Side-chain swaps in a nanobody against a sulfurtransferase

The target is a rhodanese-related sulfurtransferase from Romboutsia lituseburensis, possibly one domain of it: MKFFYDLFKGKKYSDIDGEELKEMIKNDKKLILLDVRSKGEHSSFNIPKSKNIPLGELSLSLDKLKSYKDRNIVVYCASGARSRSGAKILTKNGFENVYNLKGGVYSYKK

The starting nanobody, numbered sequentially along its chain, is: QVQLVESGGGLVQPGRSLRLSCAASGYSISVRVFAWYRQAPGKQRELVASIGILGKAEYADSVKGRFTISRDNGKNTVYLQMNSLKPEDTAVYYCNVNHSNYWGQGTQVTVSS

The two are predicted to dock like this:
């Protein structure tokens, strides 16, 4: 079953860099920014107007995001690793407009 | 919601050119990544080219220097200019938004001597 699932699913999100994120924020006022870092990390430093759902809680919190399935969602973390996992969770659960911020939050703030 | 319609395919001789179009319909402002894929008979669908939000293009090694992806956000259309076509480029070509599950009918490109 997993074998057919992996062949069918493939990678279903796009990687973007910080400059691309700036363009998205400028031109899509309904963009959802999702920080999958810990609450402590989010509180100390984040991208303004981000939602914070730590990665370990994301699968159980999908109800909170289901109204955003038609919106562009950019997932980010510190370096990009946790947010790749978050993006995969979202795409496996019917989110079709998912982006991963390469290089994490610091690639945006430069 | 977004519908993608590919066109511009055909039968051509090796060395000739074709320009494929991908017309999208849906909400107008597109801050999205687009790609062209192709699938030859009996083979898996493969990525050919992609174009980012700021227009940066990437290509499969087999088409570099011959194919050019571009976008016209005003016409809500993505293009694939295919020059110096070879028989191994024969395939059904599909455009795709954000590497999603949505696939149209595609457009057939046949390169034969």
């Amino acid at each position: 079953m997993k074998f057919f699932y992996d062949l069918f699913k493939g990678k279903k999100y796009s990687d973007i860099d910080g400059e691309e994120l700036k363009e998205m924020i400028k031109n899509d006022k309904k963009l959802i920014l999702l920080d999958v870092r810990s609450k402590g990390e989010h509180s100390s430093f984040n991208i303004p107007k981000s939602k914070n759902i730590p990665l370990g809680e994301l699968s159980l919190s999908l109800d909170k995001l289901k109204s955003y399935k038609d919106r562009n969602i950019v997932v980010y973390c510190a370096s990009g690793a946790r947010s790749r996992s978050g993006a995969k969770i979202l795409t496996k659960n019917g989110f079709e407009n998912v982006y991963n911020l390469k290089g994490g939050v610091y690639s945006y703030k430069k | 919601q977004v519908q993608l319609v590919e066109s511009g395919g055909g039968l051509v001789q090796p060395g000739r050119s074709l320009r494929l179009s991908c017309a999208a319909s849906g909400y107008s402002i597109s801050v999205r990544v687009f790609a062209w894929y192709r699938q030859a008979p009996g083979k898996q669908r493969e990525l050919v080219a992609s174009i980012g939000i700021l227009g940066k293009a990437e290509y499969a090694d087999s088409v570099k220097g011959r194919f050019t992806i571009s976008r016209d956000n005003g016409k809500n259309t993505v293009y694939l200019q295919m020059n110096s076509l070879k028989p191994e480029d024969t395939a059904v070509y599909y455009c795709n938004v954000n590497h999603s599950n949505y696939w149209g009918q595609g457009t057939q490109v046949t390169v034969s001597s």

All structures and binding outcomes here come from computational prediction, not measurement.

Mutant 1. The starting nanobody, our first template, takes two swaps: arginine 32 to leucine in CDR1 and leucine 54 to isoleucine in CDR2. Arg32 grazes the target's Asn72, Asn97 and Tyr99, while Leu54 rests against its helical Glu19, Glu20 and Glu23. With these swaps, the binder is expected to bind less tightly. No reliable pose emerges, but leucine may suit Arg32's polar surroundings poorly.

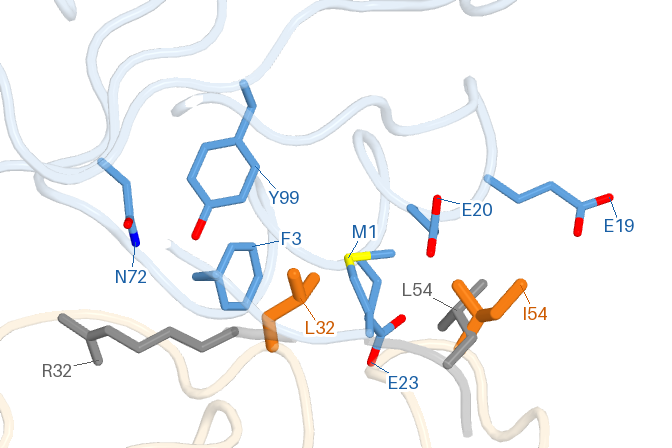
Leucine 54 to isoleucine and arginine 32 to leucine near target Glu20, Glu23 and Tyr99, with old side chains gray, new ones orange and target residues blue. The close-ups each come from a single predicted structure, whose polar contacts are dashed; the description keeps to bonds found in a majority of the models.

Mutant 2. The binder's arginine 32 goes to lysine and, in CDR3, histidine 99 to phenylalanine. Both make only light contact, His99 with target residues Lys11 through Ser14. Here the predicted call is that binding is down. The placement is uncertain. Lysine keeps the charge, but both replacements reduce hydrogen-bonding options, which may matter.

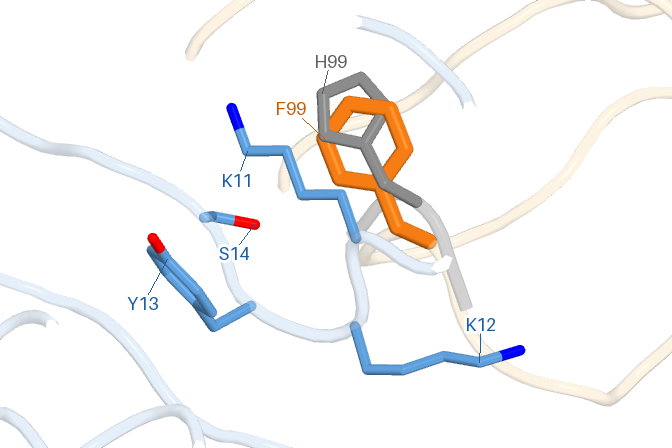
Histidine 99 to phenylalanine beside target Lys11 through Ser14.

Mutant 3. Next come leucine 54 to phenylalanine and, in CDR3, serine 100 to threonine. Leu54 lies on the target's three helical glutamates, and Ser100 brushes its Glu96. For this variant, the modelled interface binds far worse. There is no trustworthy pose, though a rigid ring might fit badly against the helix.

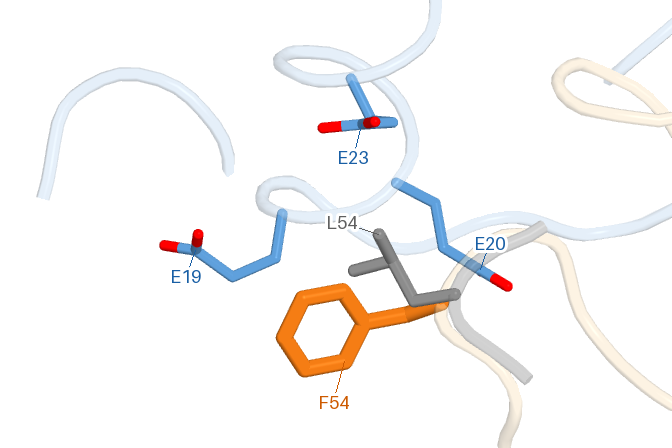
Leucine 54 to phenylalanine near target Glu19, Glu20 and Glu23.

Mutant 4. We swap isoleucine 53 to lysine in CDR2 and histidine 99 to aspartate. Ile53 packs against target Glu20, Glu23 and Met24, its backbone hydrogen-bonding to Glu20; His99 skims the target around Lys12. With this pair, the binder is expected to hold less tightly. Its position is unresolved. Both new charges look complementary, but losing isoleucine's nonpolar packing could outweigh that.

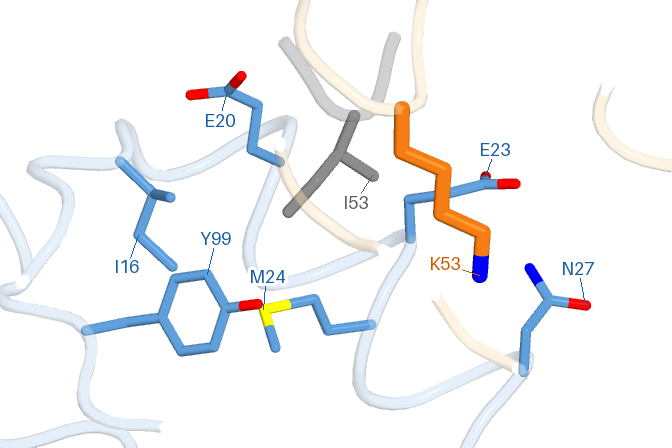
Isoleucine 53 to lysine, laid onto the template's pose, near target Glu20, Glu23 and Met24.

Mutant 5. Both swaps are in CDR1: valine 31 to threonine and arginine 32 to lysine. Val31 sits against target Met24, Asn27 and Asp28, and Arg32 just reaches target Asn72, Asn97 and Tyr99. The computed verdict is that binding is down. Without a dependable pose the cause stays open, although both mutants carrying Lys32 have lost ground.

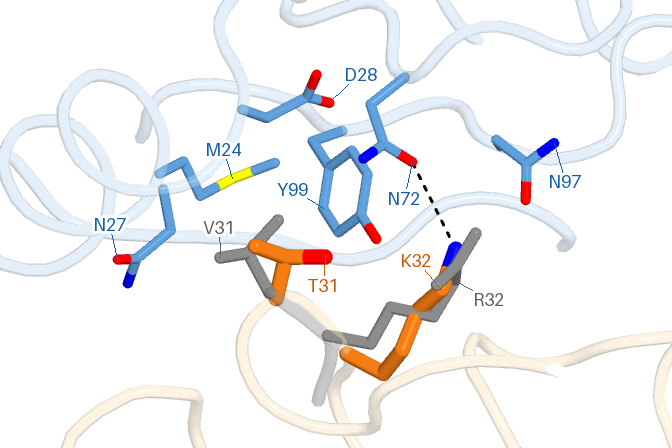
Valine 31 to threonine and arginine 32 to lysine near target Met24, Asn27 and Tyr99.

Mutant 6. This one combines valine 33 to asparagine in CDR1 with leucine 54 to asparagine. Val33 covers the target's strand residues Ser14 and Tyr99, and Leu54 leans on its helix. For the double-asparagine variant, the interface is predicted to bind worse. No firm arrangement appears; plausibly, small amides replace nonpolar packing poorly.

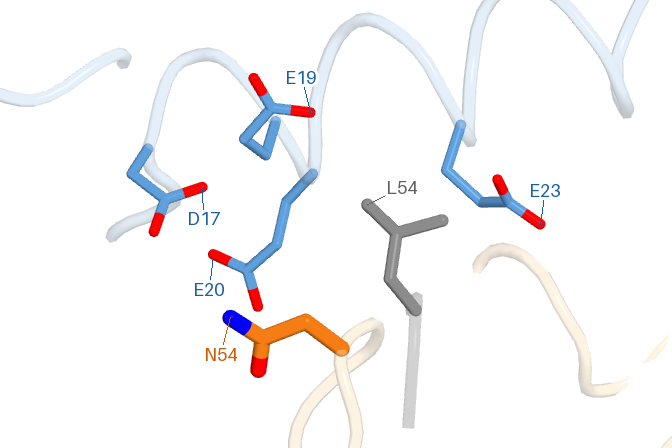
Leucine 54 to asparagine near target Asp17, Glu19, Glu20 and Glu23.

Mutant 7. Now we try arginine 32 to alanine and, in CDR3, asparagine 101 to leucine. Arg32 lightly meets target Asn72, Asn97 and Tyr99, while Asn101 hydrogen-bonds to target Lys12. With these changes, weaker binding is expected. The new contacts cannot be read reliably, but neither new side chain can hydrogen-bond, a possible cost.

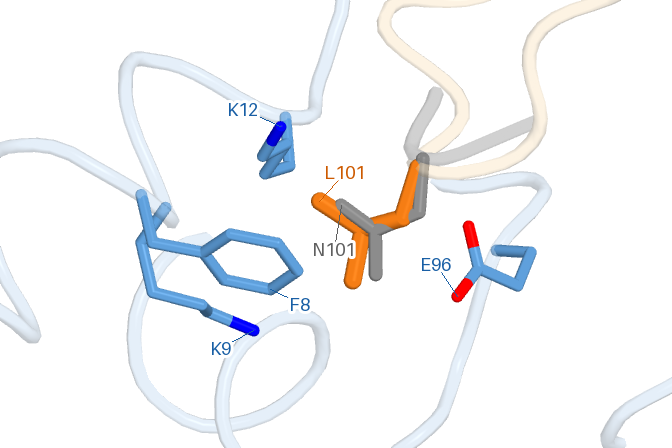
Asparagine 101 to leucine, laid onto the template's pose, near target Lys12 and Glu96.

Mutant 8. The swaps are valine 33 to threonine and, in CDR3, asparagine 98 to tyrosine. Both binder residues pack against target Tyr99 and contact target Ser14, with Asn98 hydrogen-bonding to that serine and to the backbone of target Val98. The prediction here is that binding is down. The pose is doubtful; tyrosine probably cannot reproduce the compact amide's bonds.

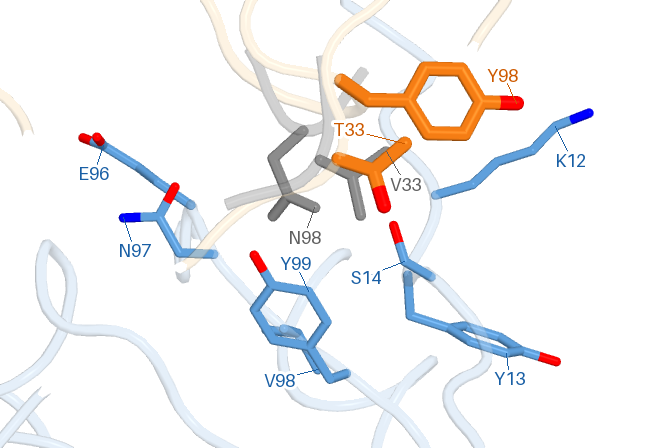
Asparagine 98 to tyrosine and valine 33 to threonine near target Ser14, Val98 and Tyr99.

Mutant 9. We pair arginine 32 to tyrosine with leucine 54 to histidine. The arginine skirts target Tyr99 and two asparagines, and the leucine lies along the target's glutamates. For this variant, the computed interface binds much worse. It finds no convincing placement. As in mutant 3, a ring at 54 accompanies a large drop, suggesting a shape problem.

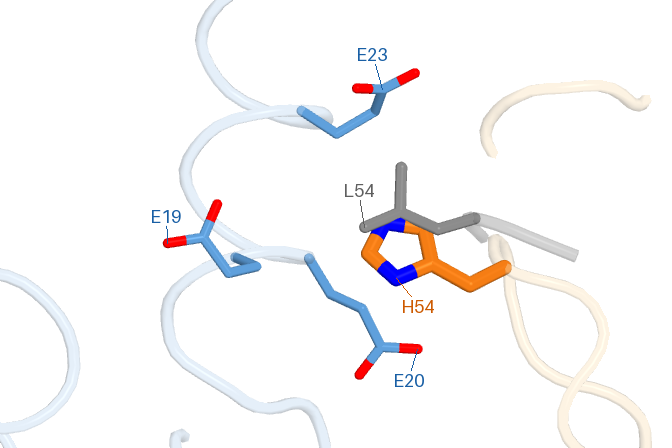
Leucine 54 to histidine beside target Glu19, Glu20 and Glu23.

Mutant 10. The same positions change as arginine 32 to glutamine and leucine 54 to arginine, replacing a glancing contact near target Asn97 and packing on the acidic helix. With these swaps, the binder is expected to bind less tightly. The pose is unsettled, but a positive charge facing glutamates is apparently not enough to carry this pair.

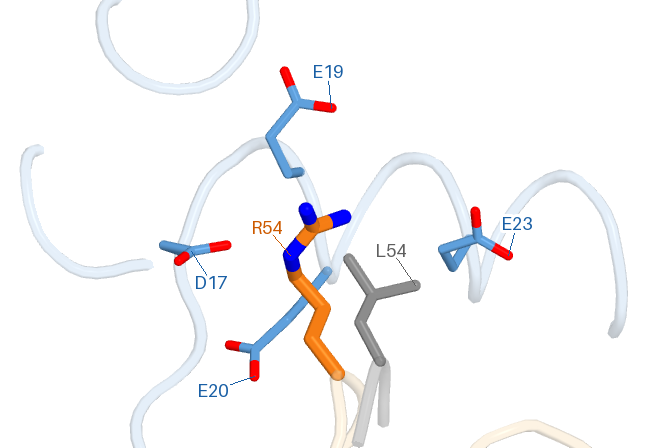
Leucine 54 to arginine near target Asp17, Glu19, Glu20 and Glu23.

Mutant 11. Here we make leucine 54 to lysine and asparagine 101 to tyrosine. Leu54 contacts all three target glutamates, and Asn101 bonds to target Lys12. The modelled call is that binding is about flat, so the template stays. The binder shifts: Lys54 packs against target Glu20 and Glu23 and forms a salt bridge with Glu23, while Tyr101 grazes target Tyr5, Asp6, Phe8 and Gly10. The salt bridge may offset the lost hydrogen bond.

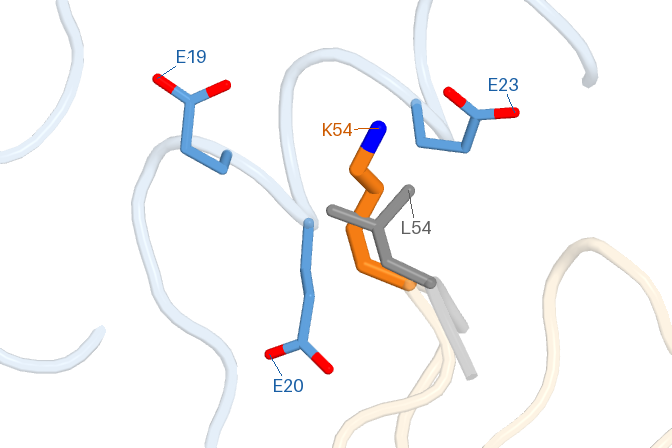
Leucine 54 to lysine beside target Glu19, Glu20 and Glu23.

Mutant 12. This mutant has arginine 32 to glutamine and, in CDR3, tyrosine 102 to tryptophan. Arg32 brushes target Asn72, Asn97 and Tyr99; Tyr102 rests on the target's loop residue Glu96. For this variant, the predicted interface binds worse. No credible pose is available to explain why.

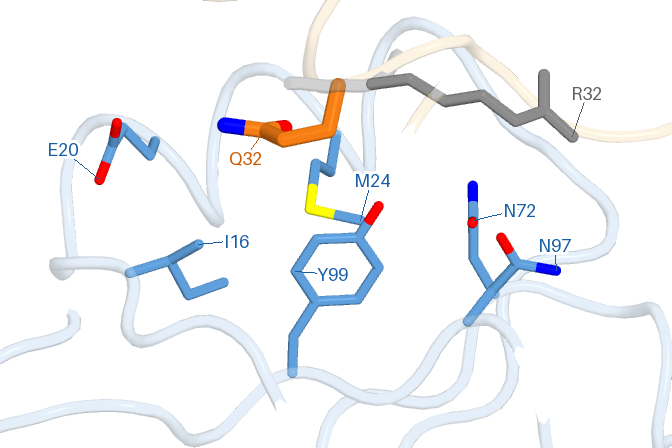
Arginine 32 to glutamine near target Asn72, Asn97 and Tyr99.

Mutant 13. In CDR1 we swap serine 30 to arginine and valine 31 to threonine. Ser30 has no consistent target contact, and Val31 meets target Met24, Asn27 and Asp28. With these swaps, the binder is expected to bind far more tightly, and it becomes the template. Arg30 now packs against target Asn27, while Thr31 keeps valine's partners. Arginine's reach and threonine's hydroxyl may both suit this polar, partly acidic patch, but neither is tested alone.

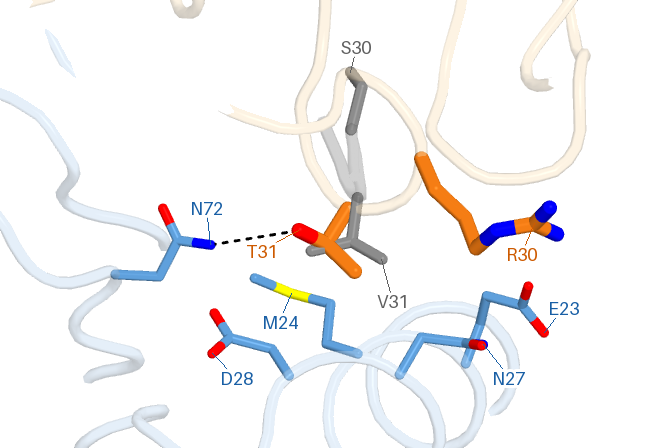
Valine 31 to threonine and serine 30 to arginine near target Met24, Asn27 and Asp28.

Mutant 14. The new template receives arginine 32 to glutamine and asparagine 101 to glycine. Arg32 still grazes target Asn72, Asn97 and Tyr99, and Asn101 bonds to target Lys12. The computed call is that binding is sharply down. Gln32 keeps the faint contacts, Gly101 only brushes target Glu96, and the binder moves. Its Thr31 and Asn98 gain hydrogen bonds to target Tyr99, but Thr31 leaves target Asp28, Val33 loses its Tyr99 packing, and Asn98 trades its side-chain bond to target Ser14 for a backbone one. Glycine may loosen CDR3 as well as removing the Lys12 bond.

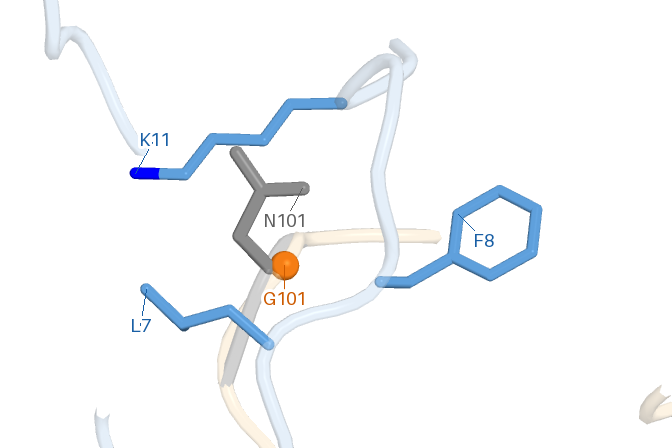
Asparagine 101 to glycine, with the old binder laid onto the new pose, near target Leu7, Phe8 and Lys11.

Mutant 15. We combine phenylalanine 34 to methionine in CDR1 with tyrosine 102 to tryptophan. Phe34 makes no lasting target contact, and in this template Tyr102 only skims target Glu96. For this variant, the interface is predicted to bind better, making it the template. Trp102 packs against Glu96, and the backbones of binder Thr31 and Val33 gain hydrogen bonds to target Asn72 and Tyr99, respectively. Met34 stays off the target but might help CDR1 settle; Trp102 did not suffice in mutant 12.

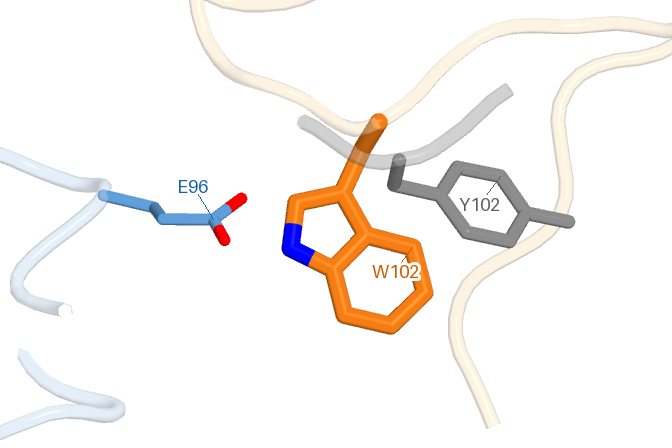
Tyrosine 102 to tryptophan beside target Glu96.

Mutant 16. The swaps are valine 33 to phenylalanine and leucine 54 to tyrosine. Val33 packs against target Ser14 and Tyr99, with a backbone bond to the latter, and Leu54 remains on the target's glutamates. With both swaps, the binder is expected to bind far less tightly. It cannot be placed with assurance. Either ring could crowd the interface, and the result echoes the earlier rings at 54.

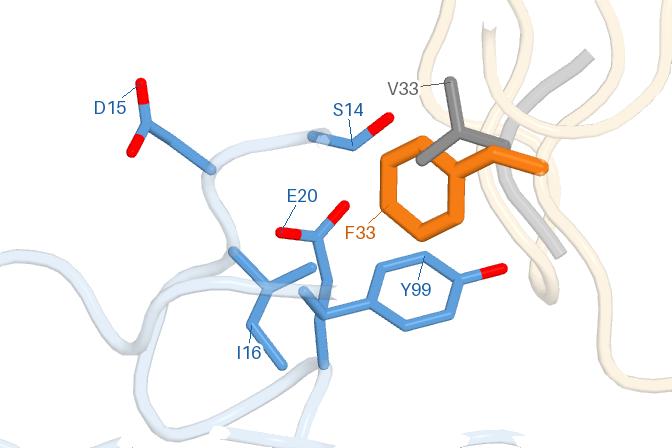
Valine 33 to phenylalanine near target Ser14, Ile16 and Tyr99.

Mutant 17. Now come threonine 31 to arginine and tryptophan 102 to histidine. Thr31 nestles against target Met24, Asn27 and Asp28 and hydrogen-bonds to target Asn72; Trp102 covers target Glu96. The prediction is that binding is steeply down. No clear pose results. Arginine may be too long for threonine's niche, and histidine offers less packing surface than tryptophan.

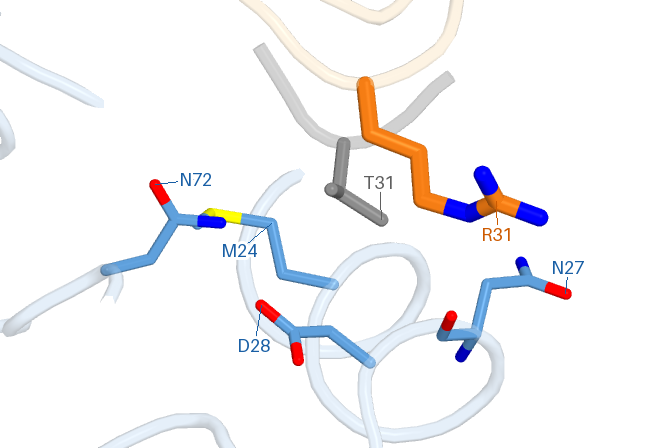
Threonine 31 to arginine near target Met24, Asn27, Asp28 and Asn72.

Mutant 18. In CDR1 we make tyrosine 27 to isoleucine and arginine 32 to glutamine. Tyr27 has no regular target contact, and Arg32 lightly touches target Asn72, Asn97 and Tyr99. For this variant, the modelled interface binds better, and both swaps are kept. Gln32 hydrogen-bonds to all three, and Ile27 grazes target Asn97. The binder's Asn98 adds bonds to target Asn97 and the Ser14 backbone, and Trp102 reaches target Asp70, though Asn101 loses a backbone bond to target Glu96. Since Gln32 appeared in three losing mutants, its fit probably depends on Ile27 or the swaps already kept.

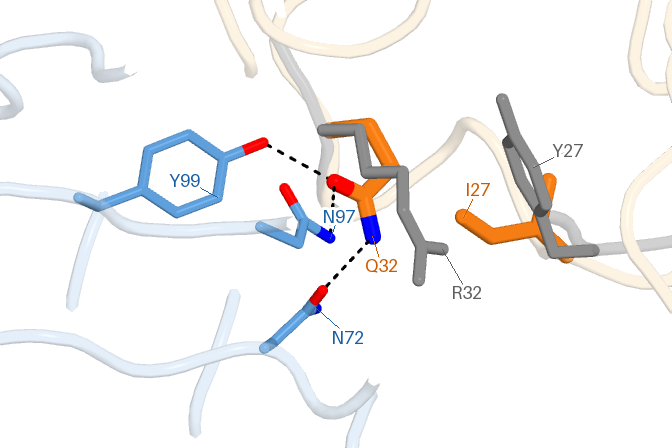
Arginine 32 to glutamine and tyrosine 27 to isoleucine near target Asn72, Asn97 and Tyr99.

Mutant 18 is the best design overall, carrying Ile27, Arg30, Thr31, Gln32, Met34 and Trp102. It has a confidently modelled interface and is predicted to bind far better than the start.

Its sequence is: QVQLVESGGGLVQPGRSLRLSCAASGISIRTQVMAWYRQAPGKQRELVASIGILGKAEYADSVKGRFTISRDNGKNTVYLQMNSLKPEDTAVYYCNVNHSNWWGQGTQVTVSS

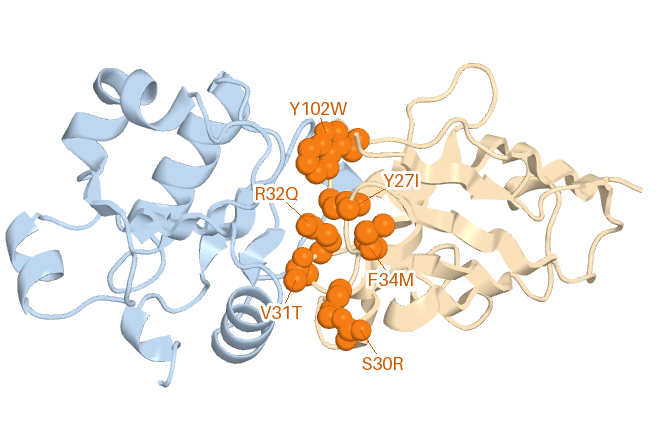
The final complex, with the target pale blue, the binder pale orange and side chains that differ from the start as orange spheres.

Along the target's helix, the predictions favor a long Arg30 reaching Asn27, a compact Thr31 against Met24, Asn27 and Asp28, and aliphatic Ile53 and Leu54 over the glutamates, with lysine a possible alternative at 54. Nearby, the binder's Lys56 pairs with target Asp17.

Around the target's Ser14, Asn97 and Tyr99, they favor the binder's small Val33 and the hydrogen-bonding amides of Asn98 and, in the right setting, Gln32. The binder's Asn101 bonds to target Lys12 and Glu96, while Trp102 supplies a broad ring over target Asp70, Glu96 and Asn97.

They argue against rings at binder position 54, bulky side chains at 31, 33 or 98, glycine at 101, and charge placed at 53 merely to match the acidic surface. Because every swap came with a partner, these preferences are inferences from combinations.